# Reviewing a minibinder against a Gluconobacter UPF0033 protein

A methionine, just after a loop proline, offers its flexible, nonpolar side chain at this site on the UPF0033 domain-containing protein from Gluconobacter. The binder is a helical miniprotein of 76 residues. All structures and outcomes here are computed rather than measured, with each effect judged by comparing predicted interfaces.

Target sequence: MCVTENETFFIDITEKKCPMTTVYVRAKLDTMTSGQRLEVRLRGTETRKNVGASVKALGHAILADSPVTDSPDLYCLTVKHR

Starting binder: SHNYSADDLEEAMVLLGSLIEYKGEYTKAQAVMIKNWLKNEMGVEFDDKEVEKMSAIETVDLLIRKTMLLIRKIMQ

Folding the sequences together gives this model.
Amino acid sequence: MCVTENETFFIDITEKKCPMTTVYVRAKLDTMTSGQRLEVRLRGTETRKNVGASVKALGHAILADSPVTDSPDLYCLTVKHR
Amino acid sequence: SHNYSADDLEEAMVLLGSLIEYKGEYTKAQAVMIKNWLKNEMGVEFDDKEVEKMSAIETVDLLIRKTMLLIRKIMQ
């Protein structure tokens, strides 16, 4: 029996309003298992900060945090599930 | 009164799960932000003076109850 453990998940919260931004990201991570990765697309530096802080407080790791090329105010965070 | 979409149901259900799972993790300020979202975006009524007096845990307990009622209302 082969289990795929390298799958990267994706969530787009650019249209969500605070506090639903962190609510959605935490809920998505709760469906995942240790070591799996979540790419989060989001809008705004406040959301970037709040999502980043929330996932770190839960024990997850941020593997990447970068702006989206040619899209001012869009960011992509890559989160590794604890 | 309020016209709810399928997206509204999904958001309410996601919120309910978070409130239950992280009940002890919410600060009073965060709970009040969620209350404001429920009030302004979902049309849920609150007695703000009573909420002001509540602890963080009491506020989250209220939010859970209100969100469950909202979900029932959307689904009927």

In the starting model, the target's Met20 touches binder Glu11 and Leu15 from the first helix and Trp37 from the second. The target loop holding Lys16, Lys17, Cys18 and Pro19 meets both helices. Binder Val14 rests against target Val23 and Tyr24, while binder Tyr22 reaches target Arg26, Asp30 and Leu58. Each mutant is made from the current lead and compared with it, beginning with this design.

## The second helix and the target loop

Changing binder methionine 33 to tyrosine is disfavored by the calculation. Met33, on the second helix, only grazes the target's Cys18 and Pro19, whereas the larger ring lies against both. The added contact does not explain the poorer result, and methionine stays.

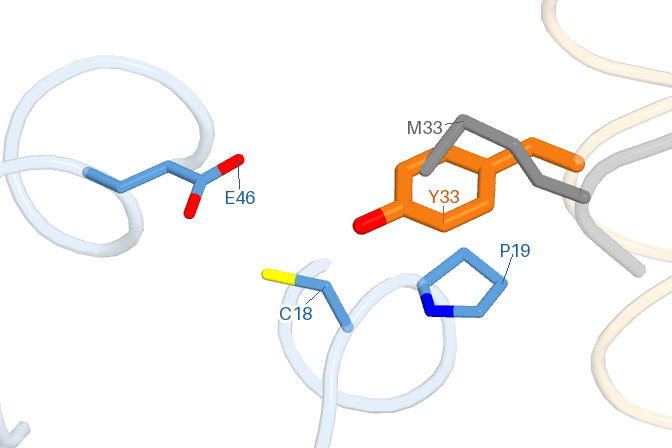
Methionine 33 to tyrosine, with the old side chain gray, the new one orange, and target Cys18, Pro19 and Glu46 blue. The close-ups each come from a single predicted structure, whose polar contacts are dashed; the description keeps to bonds found in a majority of the models.

The calculation is indifferent to changing binder glutamate 41 to lysine. Glu41, farther along the same helix, forms a salt bridge with target Lys17. The lysine finds no lasting partner, and binder Val14 also loses its contact with target Val23. Since even a charge reversal is tolerated, this bridge seems to contribute little. The current lead is unchanged.

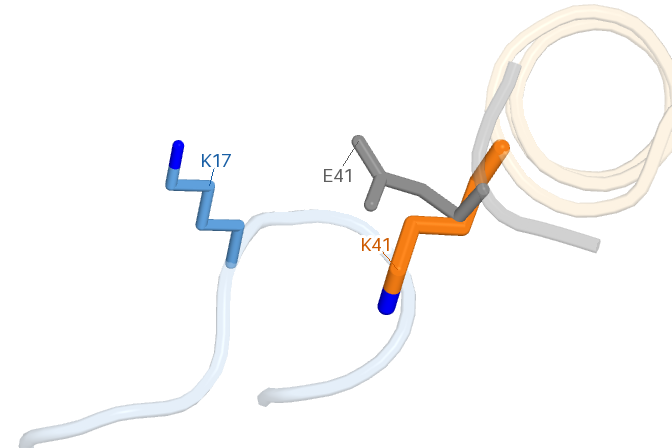
Glutamate 41 to lysine, shown with target Lys17.

A mutant combining methionine 33 to tyrosine with glutamate 41 to arginine is disfavored. It cannot be placed reliably on the target, so the fate of the light contact with target Cys18 and Pro19 and the bridge to Lys17 is unknown. The tyrosine is unfavorable alone and may suffice to explain the result. Neither change is kept.

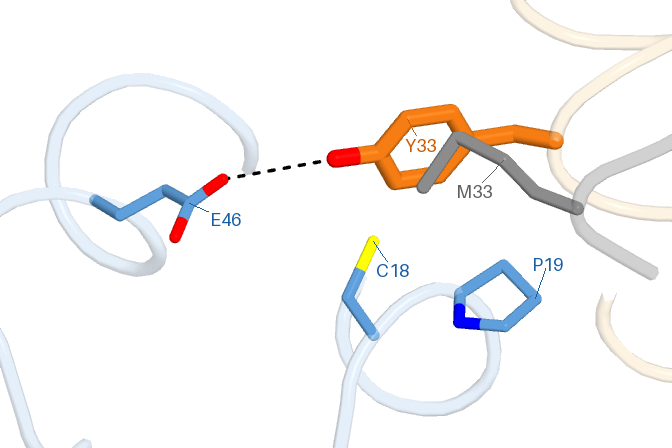
Methionine 33 to tyrosine in the double mutant, with target Cys18, Pro19 and Glu46.

## The first helix and the target's helical face

The calculation strongly disfavors changing binder tyrosine 22 to glutamine. Tyr22 lies against target Arg26 and Leu58 and donates a hydrogen bond to Asp30. Glutamine can also form hydrogen bonds, but it lacks the broad ring and has less reach. That may be the cost, although the mutant gives no dependable structure to inspect.

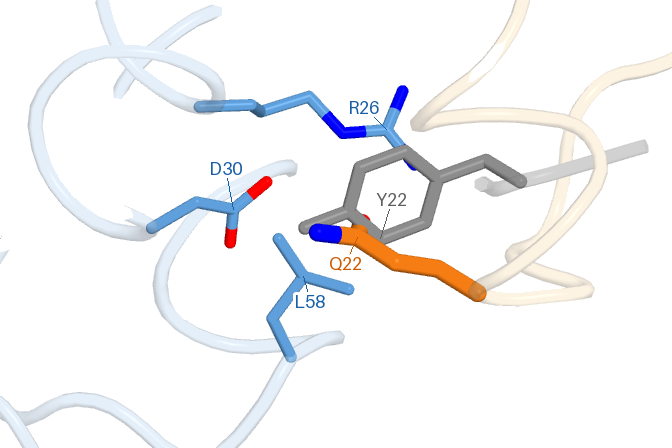
Tyrosine 22 to glutamine, overlaid on the current lead's pose with target Arg26, Asp30 and Leu58.

Changing binder glutamate 11 to lysine is heavily disfavored. Glu11 pairs with target Lys16 while resting against Met20 and Tyr24, and with lysine in its place the binder's position becomes uncertain. A positive charge facing target Lys16 plausibly turns attraction into repulsion. Two salt bridges can thus look alike, at binder positions 11 and 41, yet respond very differently to the same substitution.

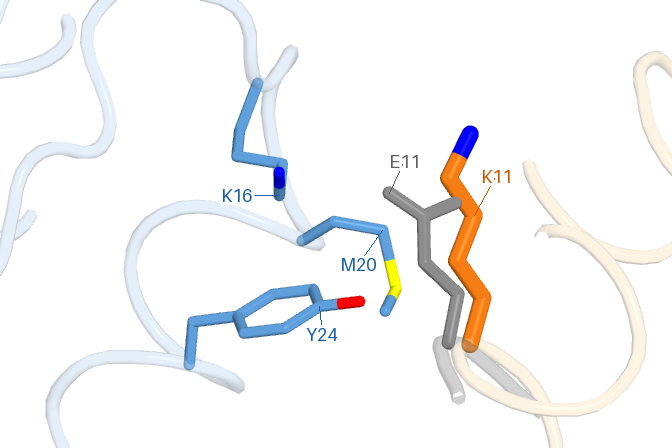
Glutamate 11 to lysine, with target Lys16, Met20 and Tyr24.

With binder leucine 15 changed to aspartate, the mutant is disfavored by a wide margin. Leu15 makes a nonpolar contact with target Met20, and no clear arrangement emerges for its replacement. Aspartate probably suits this spot poorly because it would have to shed water beside a methionine that cannot balance its charge.

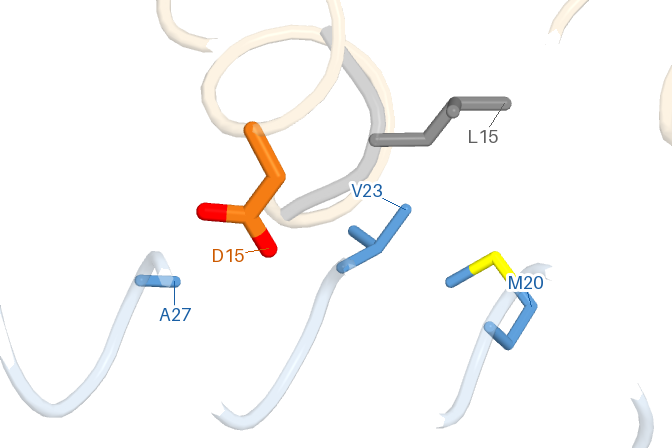
Leucine 15 to aspartate, overlaid on the current lead's pose with target Met20, Val23 and Ala27.

Pairing leucine 15 to tyrosine with tryptophan 37 to methionine is strongly disfavored by the calculation. The original binder residues meet target Met20 from separate helices, and Trp37 also covers target Pro19. The mutant's placement is unreliable. Extra bulk at one position or the loss of a flat ring at the other could disturb the fit, but the two effects cannot be separated.

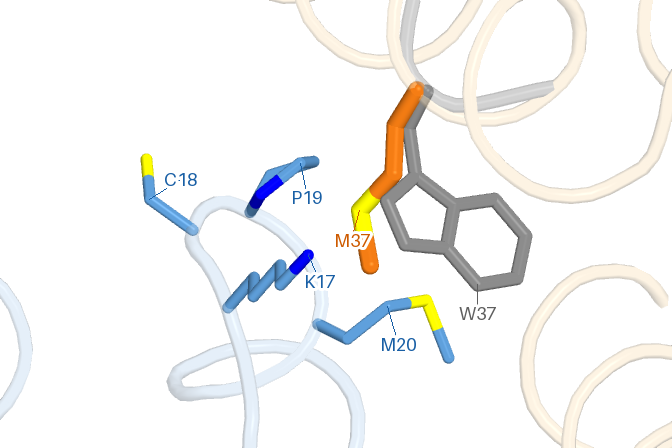
Tryptophan 37 to methionine, overlaid on the current lead's pose with target Lys17, Cys18, Pro19 and Met20.

Changing binder tyrosine 22 to arginine is disfavored. Arginine replaces the hydrogen bond to target Asp30 with a salt bridge, but gives up the ring's contacts with Arg26 and Leu58. Binder Val14 also loses touch with target Val23. The new charge pair apparently does not repay the lost packing.

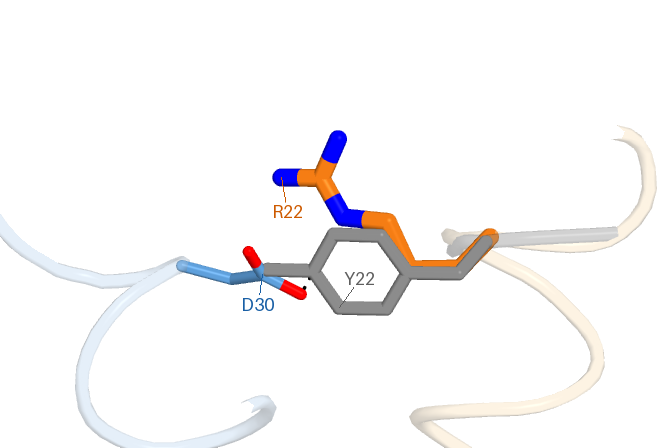
Tyrosine 22 to arginine beside target Asp30, with the current lead overlaid on the mutant's pose.

The change of binder tyrosine 22 to aspartate is sharply disfavored, and it leaves no trustworthy model of the complex. A short acid is unlikely to replace the ring against target Arg26 and Leu58, and it may repel Asp30, the tyrosine's hydrogen-bond partner. The starting design remains the current lead.

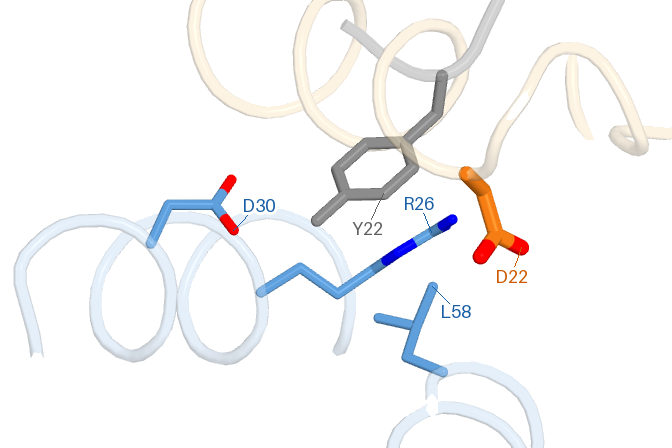
Tyrosine 22 to aspartate, overlaid on the current lead's pose with target Arg26, Asp30 and Leu58.

## Around target Lys16, Pro19 and Tyr24

Changing binder glutamate 11 to aspartate is strongly favored by the calculation. Asp11 keeps the salt bridge to target Lys16 and the contacts with Met20 and Tyr24, and it adds a hydrogen bond to Tyr24. Binder Glu10 now rests against that tyrosine too. An acid shorter by one carbon seems to allow a closer fit while preserving the charge. This mutant becomes the current lead.

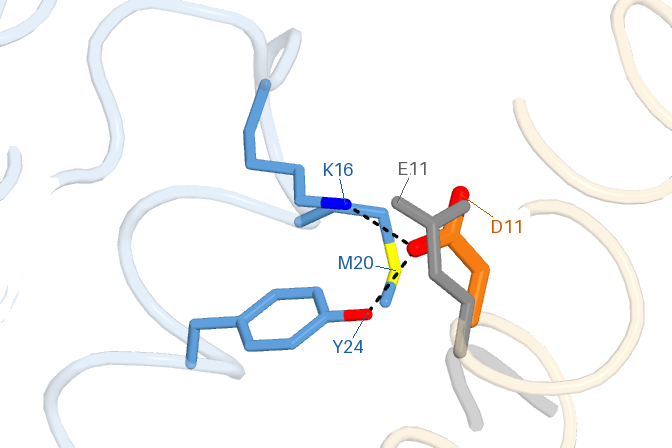
Glutamate 11 to aspartate, with target Lys16, Met20 and Tyr24.

Together, aspartate 7 to glutamate and isoleucine 34 to valine are favored. On the binder's first helix, Asp7 has no consistent partner, whereas the longer Glu7 forms a salt bridge with target Lys16. On the second, Ile34 sits against target Pro19, which the smaller valine only brushes. The new bridge is a plausible cause, but neither change is tested alone. Both are carried forward.

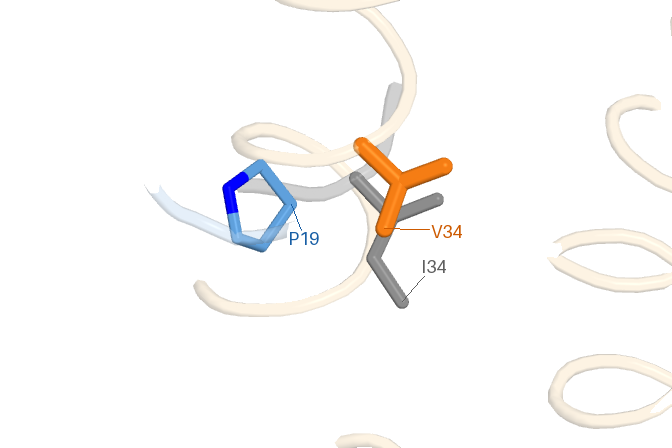
Isoleucine 34 to valine, shown with target Pro19.

The calculation heavily disfavors changing binder valine 34 to tyrosine. The ring makes fuller contact with target Pro19 and reaches Val23 as well, so the contacts alone do not account for the loss. A position that accepts isoleucine or valine may be unable to hold an aromatic ring without straining the surrounding fit. Valine stays.

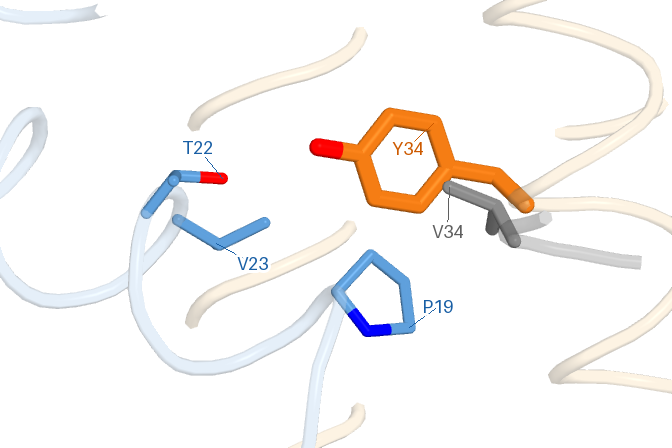
Valine 34 to tyrosine, with target Pro19, Thr22 and Val23.

A mutant carrying aspartate 11 to phenylalanine and glutamate 41 to isoleucine is strongly disfavored. Its position on the target is unresolved, but neither new side chain could keep the salt bridges to target Lys16 and Lys17, nor could phenylalanine make the side-chain hydrogen bond to Tyr24. The single lysine mutants suggest that binder position 11 is the more sensitive, though this pair cannot establish that.

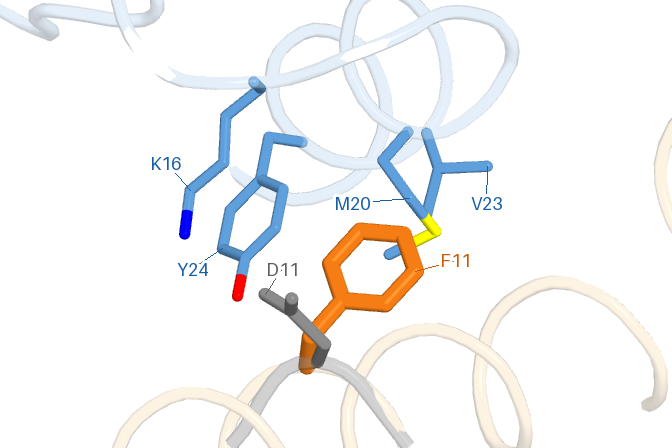
Aspartate 11 to phenylalanine, overlaid on the current lead's pose with target Lys16, Met20, Val23 and Tyr24.

Changing glutamate 7 to isoleucine along with leucine 15 to phenylalanine is disfavored by a large margin. The first change removes a binder acid paired with target Lys16, and the second puts a rigid ring where leucine meets target Met20. Either could be costly, and the modelled complex is too uncertain to say more. The current lead keeps its acids and Leu15.

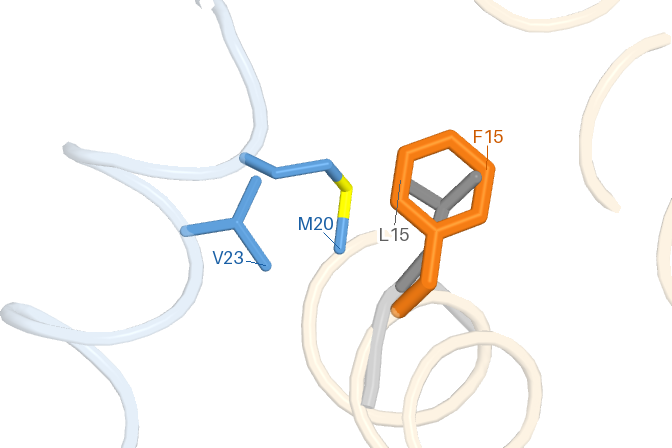
Leucine 15 to phenylalanine, overlaid on the current lead's pose with target Met20 and Val23.

## The aromatic contacts and target Asp30

Made in the current lead, the change of binder tyrosine 22 to arginine is again disfavored. Here the tyrosine lies against target Arg26 and Asp30 and hydrogen-bonds to the latter. Arginine bridges to Asp30 and still touches Arg26, but this brings two positive charges close together. Binder Glu25 gains a salt bridge to target Arg26, yet the two new bridges apparently fail to offset the repulsion and the missing ring.

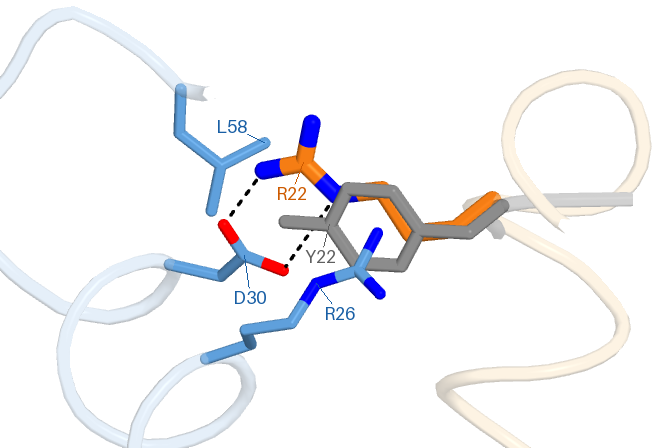
Tyrosine 22 to arginine, with target Arg26, Asp30 and Leu58.

Combining tyrosine 26 to phenylalanine with tryptophan 37 to tyrosine gives a mutant that the calculation disfavors. Tyr26, in a binder loop, hydrogen-bonds to target Arg26, while phenylalanine lacks the hydroxyl and holds no stable contact. Binder Tyr37 still covers target Pro19 and Met20, though with a smaller ring. The loss could come from either position, and neither change is kept.

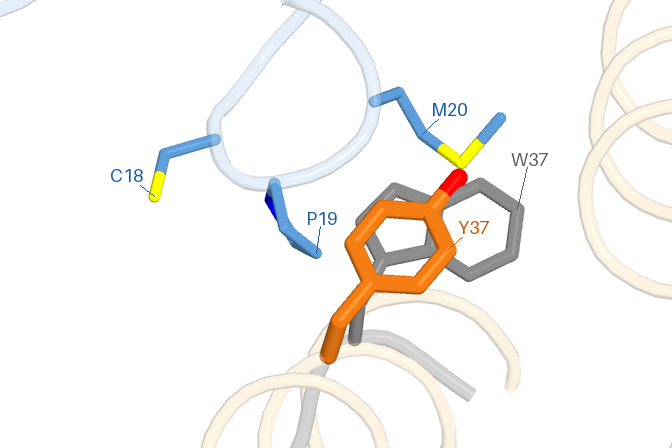
Tryptophan 37 to tyrosine, with target Cys18, Pro19 and Met20.

Changing binder glutamate 21 to lysine is favored by the calculation. Glu21, on the first helix, holds a negative charge close to target Asp30. Lysine lies against that aspartate and forms a salt bridge with it, which probably turns repulsion into attraction. Unlike arginine at position 22, it supplies this charge partner while leaving binder Tyr22 in place. The change is kept.

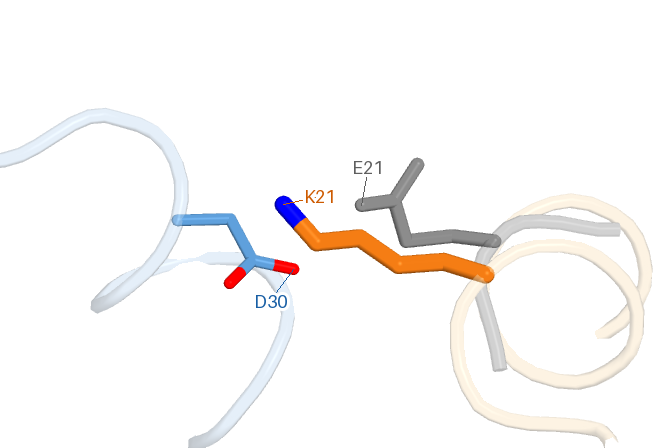
Glutamate 21 to lysine, shown with target Asp30.

## The whole interface

The best design overall carries aspartate 7 to glutamate, glutamate 11 to aspartate, glutamate 21 to lysine and isoleucine 34 to valine. The calculation strongly favors it over the start, and its interface is predicted with confidence.

Final binder: SHNYSAEDLEDAMVLLGSLIKYKGEYTKAQAVMVKNWLKNEMGVEFDDKEVEKMSAIETVDLLIRKTMLLIRKIMQ

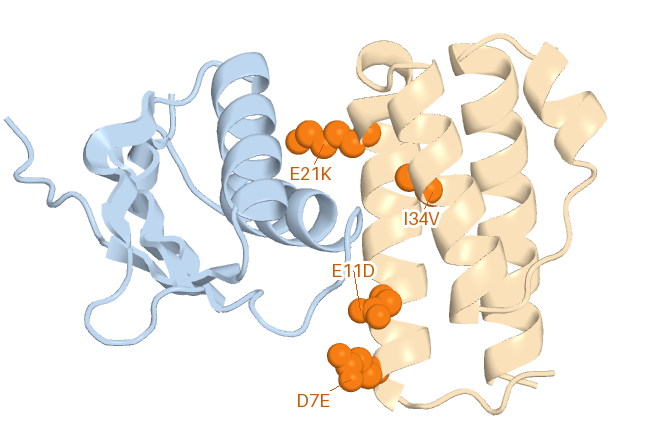
The final complex, with the target pale blue, the binder pale orange and the side chains that differ from the start as orange spheres.

The predictions favor a binder that surrounds target Met20 with nonpolar side chains, here Leu15 and Trp37, and matches the charges on either side. Toward target Lys16 and Tyr24, they prefer a short acid at binder position 11, with Glu7 as a second partner for the lysine and Glu10 and Val14 against the tyrosine. Toward target Arg26 and Asp30, they prefer tyrosine at binder position 22 and lysine at 21. Binder Ser18 and Tyr26 add modelled hydrogen bonds to Arg26, though neither is tested alone, and the bridge from binder Glu41 appears dispensable.

The predictions argue against a positive charge at binder position 11, an acid at 15, any of the tested replacements for Tyr22, and tyrosine at 33 or 34. Aromatic rings at 11 or 15 and smaller residues at 37 also warrant caution, although that evidence comes only from paired changes. On this target, the predictions favor side chains of suitable length and charge over bulkier ones that simply touch more surface.